The surface this nanobody covers is mostly helical, with exposed hydrophobic side chains lying among charged and polar ones. It belongs to redox-active disulfide protein 2 from an unclassified Roseburia. Every structure and outcome here is a computed prediction, and none comes from an assay.

Target sequence, possibly one domain of the protein: MKKELLNVKVVGRGCDKYFELLGIVQKAFHNKKQMVTIEEVNNEKEISRLGIRQMPALLVDGRMVVQGTTFETGMVMNALKEM

Starting nanobody: DVQLVESGGGLVQAGGSLRLSCAASGFTFDFNVMYWGRQAPGKGREWVSGIITYTGYIAYASSVKGRFTISRDNAKNTLYLQMNNLKPEDTALYYCVKLVFTDGDDKDYPLLFTYWGQGTQVTVSS

The predicted pose of the binder on its target:
Amino acid sequence: MKKELLNVKVVGRGCDKYFELLGIVQKAFHNKKQMVTIEEVNNEKEISRLGIRQMPALLVDGRMVVQGTTFETGMVMNALKEM
Amino acid sequence: DVQLVESGGGLVQAGGSLRLSCAASGFTFDFNVMYWGRQAPGKGREWVSGIITYTGYIAYASSVKGRFTISRDNAKNTLYLQMNNLKPEDTALYYCVKLVFTDGDDKDYPLLFTYWGQGTQVTVSS
């Protein structure tokens, strides 16, 4: 069951995989009915507060969906679609 | 078919400025991710700065933040990198990359295709 407003956090430091993940997330919700808030978390203090150990990371409503660099577009899209 | 052509590299003294261009041809999609990378001689590739063209989101590697500015001219389908206060350690082959997401439907997820330019050399002398 989808929420009316979904909170998505894309966490990381500027690198190609972080930017790739952010692009996938934004593409996933482009022209979709789902209302979302997409936050880019790249501040070191905030990253530490969230307890992220492998970057980049993707959190959806607080759930860890992606951690590290091994994600693929389809995997991420599937995970977001089921929410 | 997408082609990326970089230009604007050259020899410049430390403290100087250069503006790189990456002209993209082929497709113009609503949702593109583009970035600049660089590779110094004998070293691995380093991500420098990126932009998501639909939303205008921009990010920089910490080593260039405050000195480099990425921008895009949508009418010309061209990505720019303004490089100020150049340092010898900025010497590298600079290349642009474009990530293109296809349109998905109920049966097919969007696919990601990655396109690379051949690069333009930047040499910063001390």
């Amino acid at each position: 069951m989808k929420k009316e407003l979904l909170n998505v956090k894309v966490v990381g430091r500027g690198c190609d995989k972080y930017f790739e993940l952010l692009g996938i997330v934004q593409k996933a919700f482009h022209n979709k009915k789902q209302m979302v808030t997409i936050e880019e978390v790249n501040n070191e203090k905030e990253i530490s507060r969230l307890g992220i150990r492998q970057m980049p990371a993707l959190l959806v409503d607080g759930r860890m969906v992606v951690q590290g660099t091994t994600f693929e577009t389809g995997m991420v899209m599937n995970a977001l679609k089921e929410m | 078919d997408v082609q990326l052509v970089e230009s604007g590299g050259g020899l410049v003294q430390a403290g100087g400025s250069l503006r790189l261009s990456c002209a993209a041809s082929g497709f113009t999609f609503d949702f593109n991710v583009m970035y600049w990378g660089r590779q110094a001689p004998g070293k691995g590739r380093e991500w420098v700065s990126g932009i998501i063209t639909y939303t205008g989101y921009i990010a920089y590697a910490s080593s260039v933040k405050g000195r480099f500015t990425i921008s895009r001219d949508n009418a010309k389908n061209t990505l720019y990198l303004q490089m100020n206060n150049l340092k010898p350690e900025d010497t590298a082959l600079y290349y642009c990359v474009k990530l293109v997401f296809t349109d998905g439907d109920d049966k097919d997820y969007p696919l990601l295709f990655t396109y690379w330019g051949q690069g333009t050399q930047v040499t910063v002398s001390s």

Numbering is sequential along each chain, and edits always refer to the binder.

Q: What happens with F31P and Y35R in CDR1, plus Y109R in CDR3?

A: The variant scores far below the start, and its pose is too uncertain to interpret. The edits remove rings that lay against the target: position 31 on Gln26, Lys27 and His30, position 35 on Asp16, and position 109 on Met77 and Asn78.

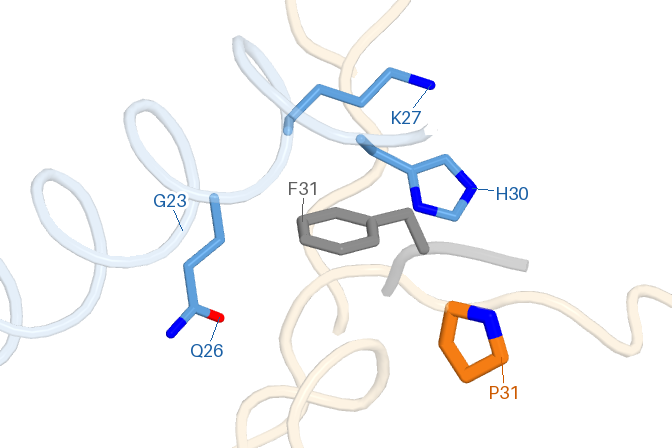
F31P overlaid on the earlier pose near target Gln26, Lys27 and His30, with the old side chain gray, the new orange and the target blue. Here and below, any dashes link polar atoms that lie close in one sampled model; some don't hold up in repeat predictions, and the text doesn't count them.

Q: How does Y35R fare alongside I51L in CDR2?

A: This pair is expected to reduce affinity greatly, again without a reliable pose. Binder Ile51 only grazed target Phe19. Arginine might seem a natural partner for target Asp16, but both variants carrying it fare badly, hinting that the tyrosine fits better.

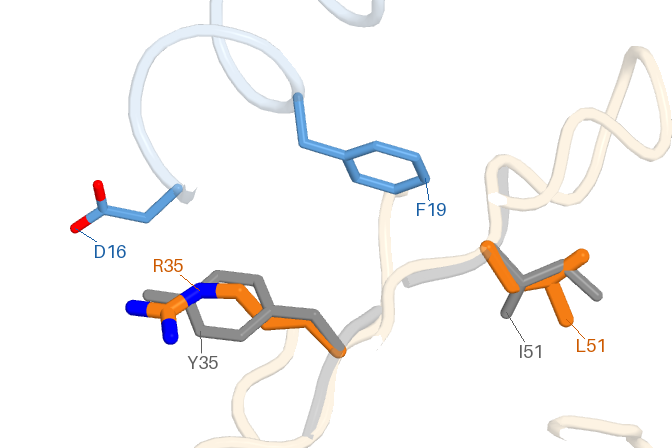
Y35R and I51L overlaid on the earlier pose near target Asp16 and Phe19.

Q: What about F31H, Y57K and F101I, one in each CDR?

A: They score below the start, and the binder cannot be placed with confidence. The original rings all lay on the target, including Tyr57 against its Phe19, Leu22 and Glu40, and Phe101 against its Gly23, Ile24 and Lys27. Losing that broad coverage may be the cost.

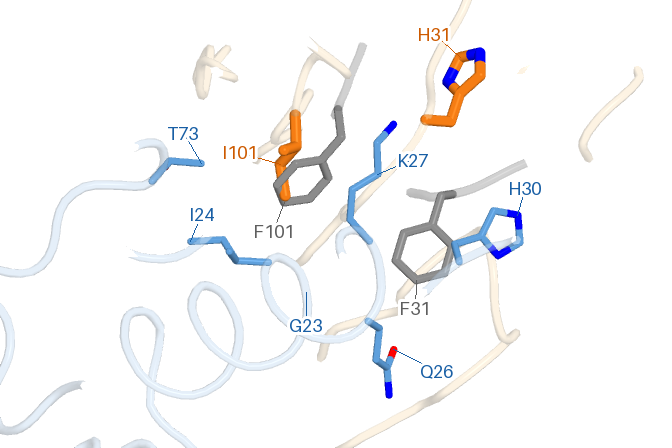
F101I and F31H near target Gly23, Ile24, Lys27 and His30.

Q: What comes of F31Y, Y54F and P110T?

A: Together they are expected to enhance affinity greatly, and this becomes the best design so far. Without its hydroxyl, the CDR2 ring at 54 touches target Gln26 and Lys27 as well as His30. Binder Tyr31 keeps target Lys27 and His30, while Thr110 keeps Met77 but leaves Lys27. Binder Ile52 and Thr55 also gain packing on target Gly23 and Gln26, respectively. A closer fit along the helix may explain the gain, though no edit is isolated.

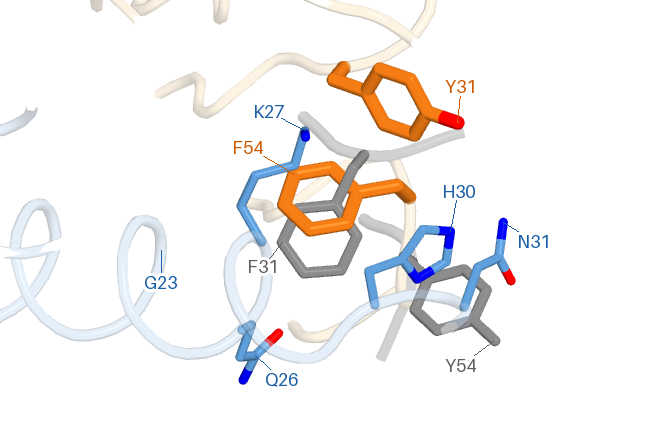
F31Y and Y54F beside target Gln26, Lys27 and His30.

Q: What does the next step do, with V33I in CDR1 and K107D and L111E in CDR3?

A: It scores above the best design so far, and all three edits carry forward. Binder Ile33 adds target Glu20 to valine's contacts with Phe19 and Gly23, so its extra carbon plausibly fills spare room. Position 107 gives up a backbone hydrogen bond to target Lys81, and position 111 has no lasting contact before or after.

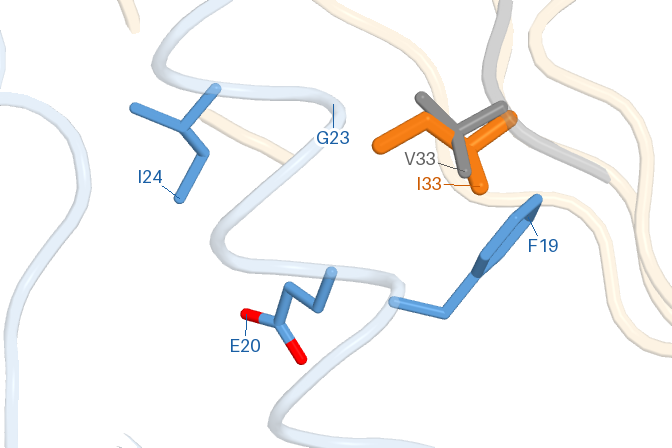
V33I beside target Phe19, Glu20 and Gly23.

Q: How do I52T and D107F compare?

A: A large reduction in affinity is expected. Isoleucine at 52 spanned target Phe19, Leu22, Gly23 and Gln26. The smaller, polar threonine loses the latter two and hydrogen-bonds to Glu40. Binder Phe107 gains packing on target Ala28, Met77 and Lys81, but the pose shifts and Phe54 leaves Lys27 and His30. The new contacts apparently cannot replace the old.

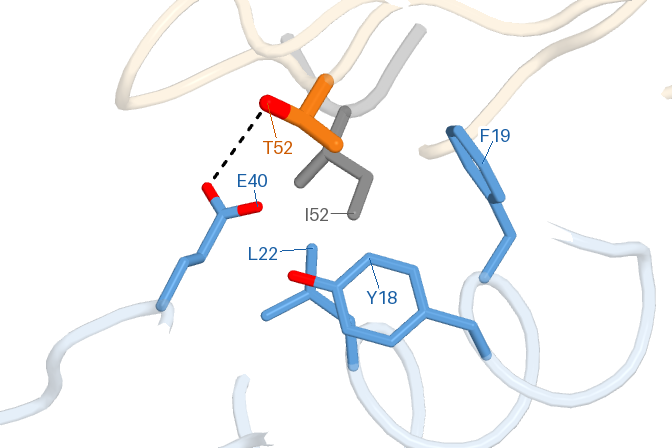
I52T near target Phe19, Leu22 and Glu40, with the old binder overlaid on the new pose.

Q: What follows from Y31V, F54W and D103L?

A: The result scores far below the best design so far. Binder Val31 does not reach target His30, and Leu103 cannot make aspartate's salt bridge to Lys27. The larger Trp54 adds target Gly23, but binder Ile52 and Thr55 stop packing on Gln26, perhaps crowded away.

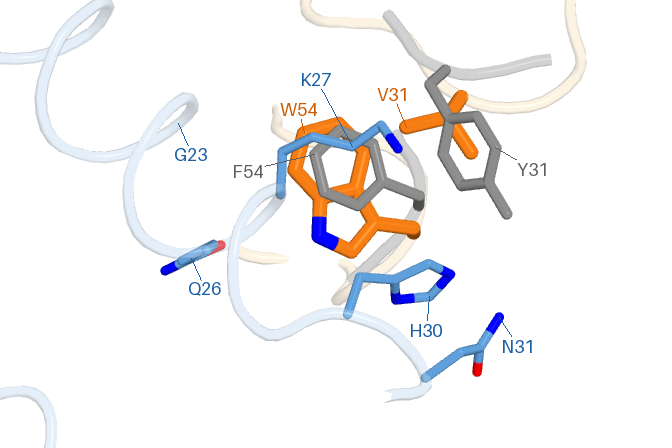
F54W and Y31V near target Gly23, Gln26, Lys27 and His30.

Q: And Y31S, G50Y and D108W?

A: These are expected to reduce affinity sharply. Binder Ser31 loses the ring's contacts, and Trp108 forfeits a salt bridge to target Lys81. In CDR2, Tyr50 reaches target Phe19, Leu22 and Glu40, where glycine only brushed Phe19. The pose moves, possibly to accommodate that bulk, and binder Tyr35 and framework Trp47 leave target Asp16.

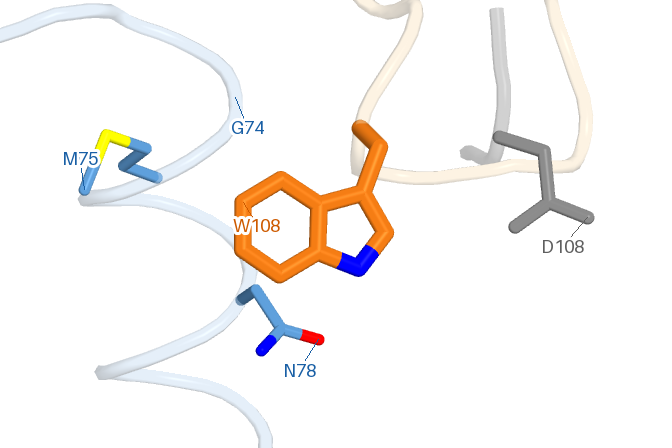
D108W near target Gly74, Met75 and Asn78, with the old binder overlaid on the new pose.

Q: Where do I52L and F101T lead?

A: They score far below the best design so far. Leucine keeps isoleucine's partners, whereas threonine at 101 retains only target Lys27, losing Ile24 and Thr73. Binder Tyr35 gains a hydrogen bond to target Glu20 as Leu112 leaves it. The missing ring is the more visible loss, though leucine may contribute.

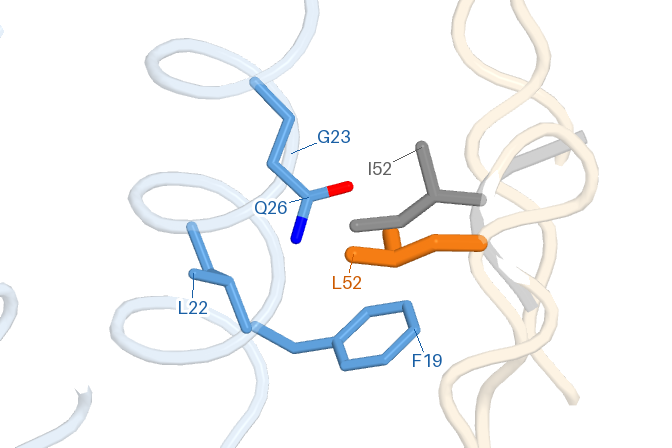
I52L beside target Phe19, Leu22, Gly23 and Gln26.

Q: What is the effect of I33L, I52N and T55G?

A: Affinity is expected to drop steeply. Binder Leu33 loses target Glu20, polar Asn52 merely skims Phe19 and Gln26, and Gly55 has no hydroxyl for the hydrogen bond to Gln26. Each edit thins the contact with the same helix.

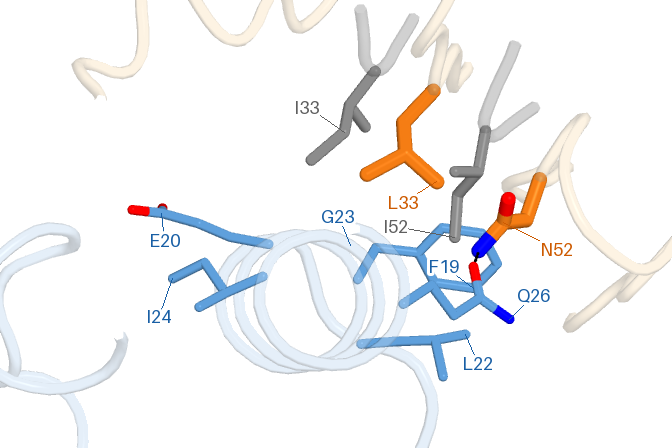
I33L and I52N near target Phe19, Glu20, Leu22 and Gln26.

Q: How does a step with I52V and G104S turn out?

A: It scores far below the best design so far. One carbon shorter, binder Val52 keeps target Phe19 and Gln26 but misses Leu22 and Gly23. Binder Ser104 loses glycine's backbone hydrogen bond to target Lys27, perhaps because this stretch of CDR3 needs glycine's flexibility.

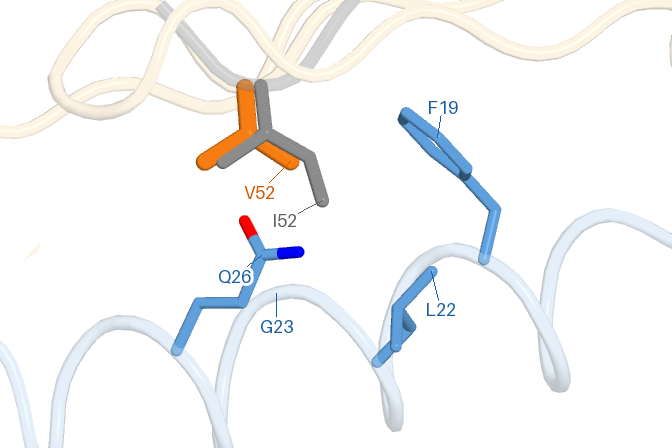
I52V beside target Phe19, Leu22, Gly23 and Gln26.

Q: What happens with G50D, D107Q and T110S?

A: The trio is expected to reduce affinity greatly, and no dependable pose emerges. Position 107 made only light contact. Placing a charge beside target Phe19, or removing threonine's methyl near target Met77, could be costly, but both explanations are guesses.

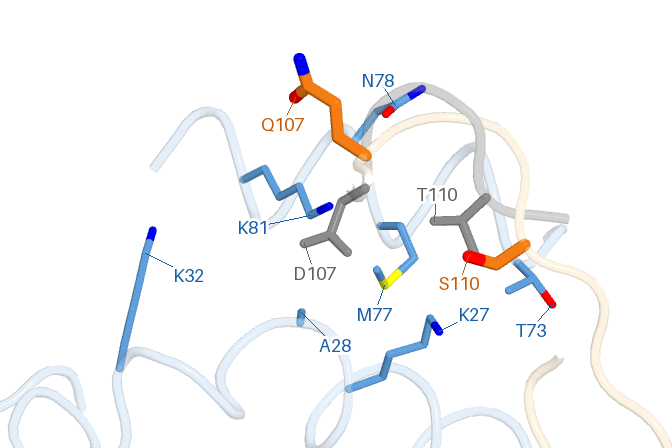
D107Q and T110S near target Lys32, Met77 and Lys81.

Q: What about I52L with A59V and G104Y?

A: This variant scores far below the best design so far. In a shifted pose, binder Leu52 holds only target Leu22, and Tyr104 loses the backbone bond to Lys27. In CDR2, Val59 adds target Glu40 to alanine's contact with Phe19, but binder Tyr57 leaves Phe19, suggesting crowding.

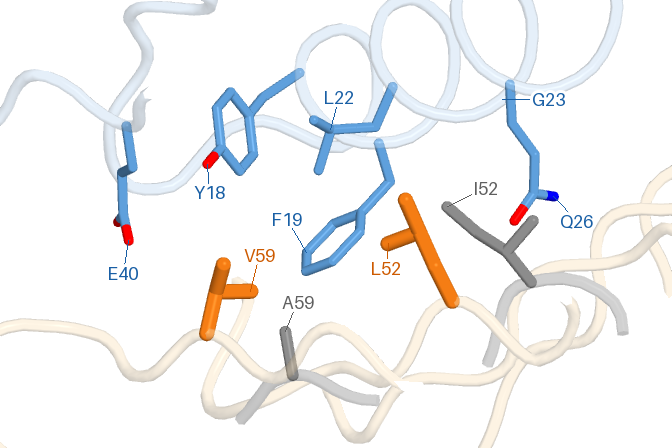
I52L and A59V near target Phe19, Leu22 and Glu40.

Q: How do T55S, A59L and G104L fare?

A: They are expected to reduce affinity by a wide margin. Binder Leu59 adds target Leu22, but Ser55 loses the hydrogen bond to Gln26 despite keeping a hydroxyl. Both the backbone bond from binder position 104 and the salt bridge from Asp103 to target Lys27 disappear, consistent with a disturbed loop.

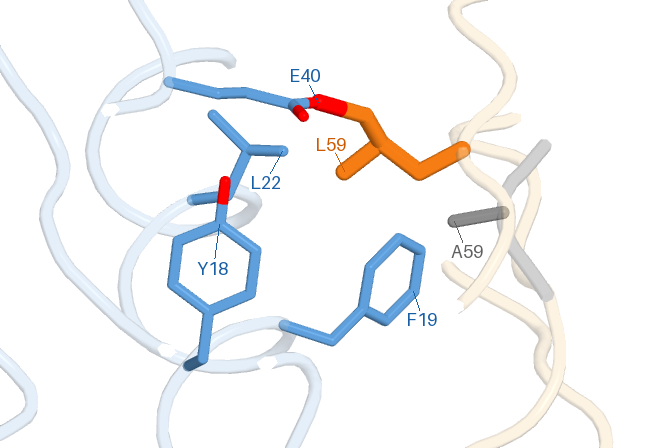
A59L beside target Phe19, Leu22 and Glu40.

Q: What comes of G50I, F101Y and T110H?

A: The combination scores far below the best design so far. Locally it looks favorable: binder Ile50 rests on target Phe19, Tyr101 hydrogen-bonds to the backbone of Glu20 and Ile24, and His110 keeps Met77. Yet binder Ile33 loses target Phe19 and Gly23, and Trp47 loses Cys15. The added bulk may hold neighboring side chains off the surface.

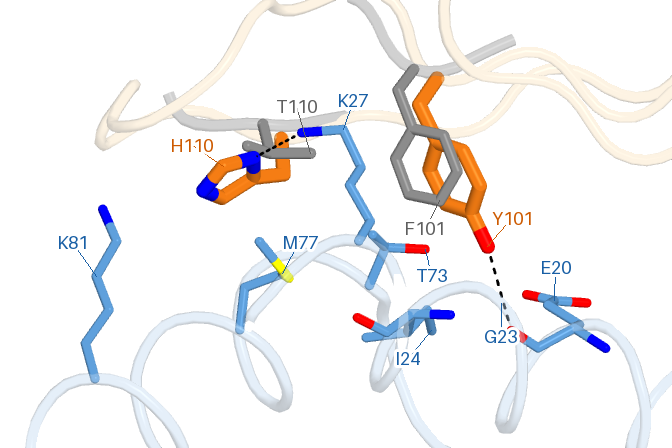
F101Y and T110H near target Glu20, Ile24 and Met77.

Q: What do N32S in CDR1 and F113L in CDR3 do?

A: They are expected to enhance affinity, and both are kept. Neither position touches the target consistently, before or after, so the contacts do not explain the gain.

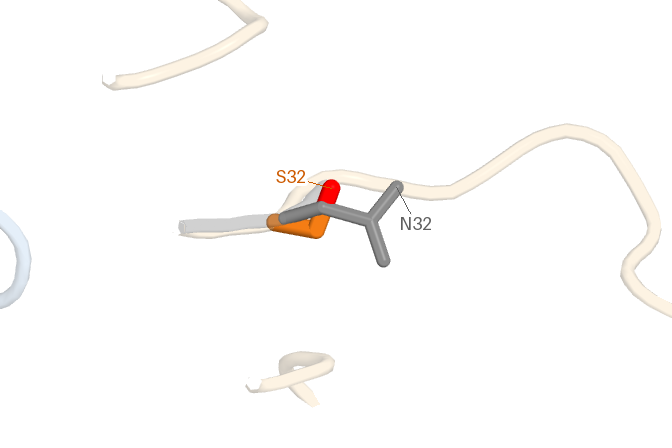
N32S, with no target residue close enough to draw.

Q: What is the result of Y31F, L99R and T110S?

A: It scores below the best design so far. Binder Phe31 keeps tyrosine's partners, and Arg99 replaces leucine's packing on target Glu20 with a salt bridge. Binder Ser110 loses a backbone hydrogen bond to target Gly74 and only brushes Met77. The new charge pair apparently does not make up for the looser fit.

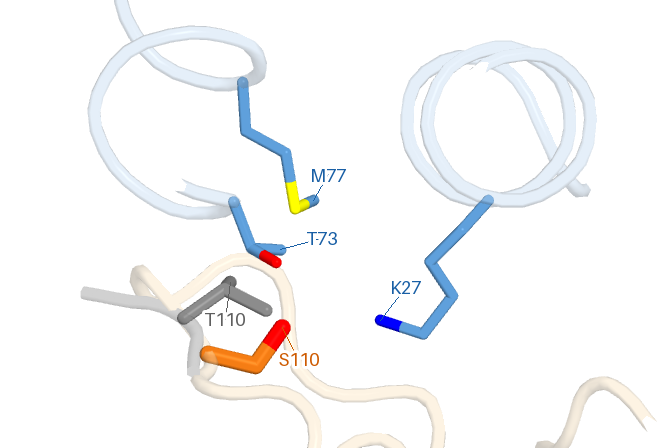
T110S near target Lys27, Thr73 and Met77.

The best design overall carries F31Y, N32S, V33I, Y54F, K107D, P110T, L111E and F113L. It scores far above the start, with a confidently predicted interface.

Final sequence: DVQLVESGGGLVQAGGSLRLSCAASGFTFDYSIMYWGRQAPGKGREWVSGIITFTGYIAYASSVKGRFTISRDNAKNTLYLQMNNLKPEDTALYYCVKLVFTDGDDDDYTELLTYWGQGTQVTVSS

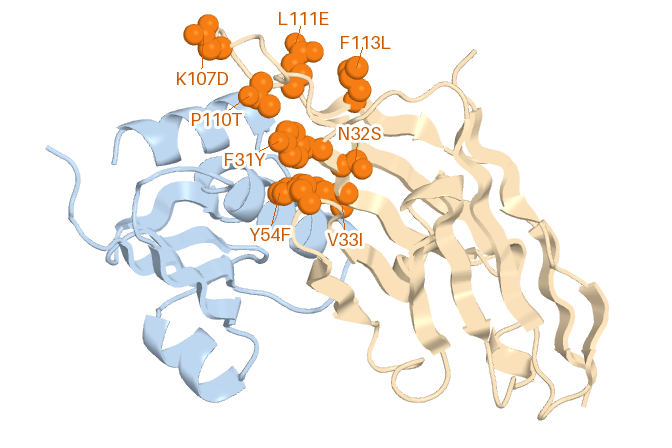
The final complex, with the target pale blue, the binder pale orange and side chains that differ from the start as orange spheres.

The predictions favor close hydrophobic coverage of the target's helical face, although edits came in groups and individual preferences are inferred. Around target Phe19, Leu22 and Gly23, they favor isoleucine at binder positions 33 and 52, flanked by Trp47 and Tyr57, with Tyr35 on target Asp16. Rings suit binder positions 31 and 54 near target His30, and phenylalanine suits 101 over Ile24. Binder Leu99 and Leu112 cover target Glu20.

The favored polar contacts are binder Thr55 with target Gln26, Asp103 with Lys27, and the backbone of Thr110 with Gly74, beside Met77. The predictions argue against enlarging binder Gly50, Ala59 or Gly104, replacing Ile52, or trading packed side chains for charged ones merely because an opposite charge lies nearby.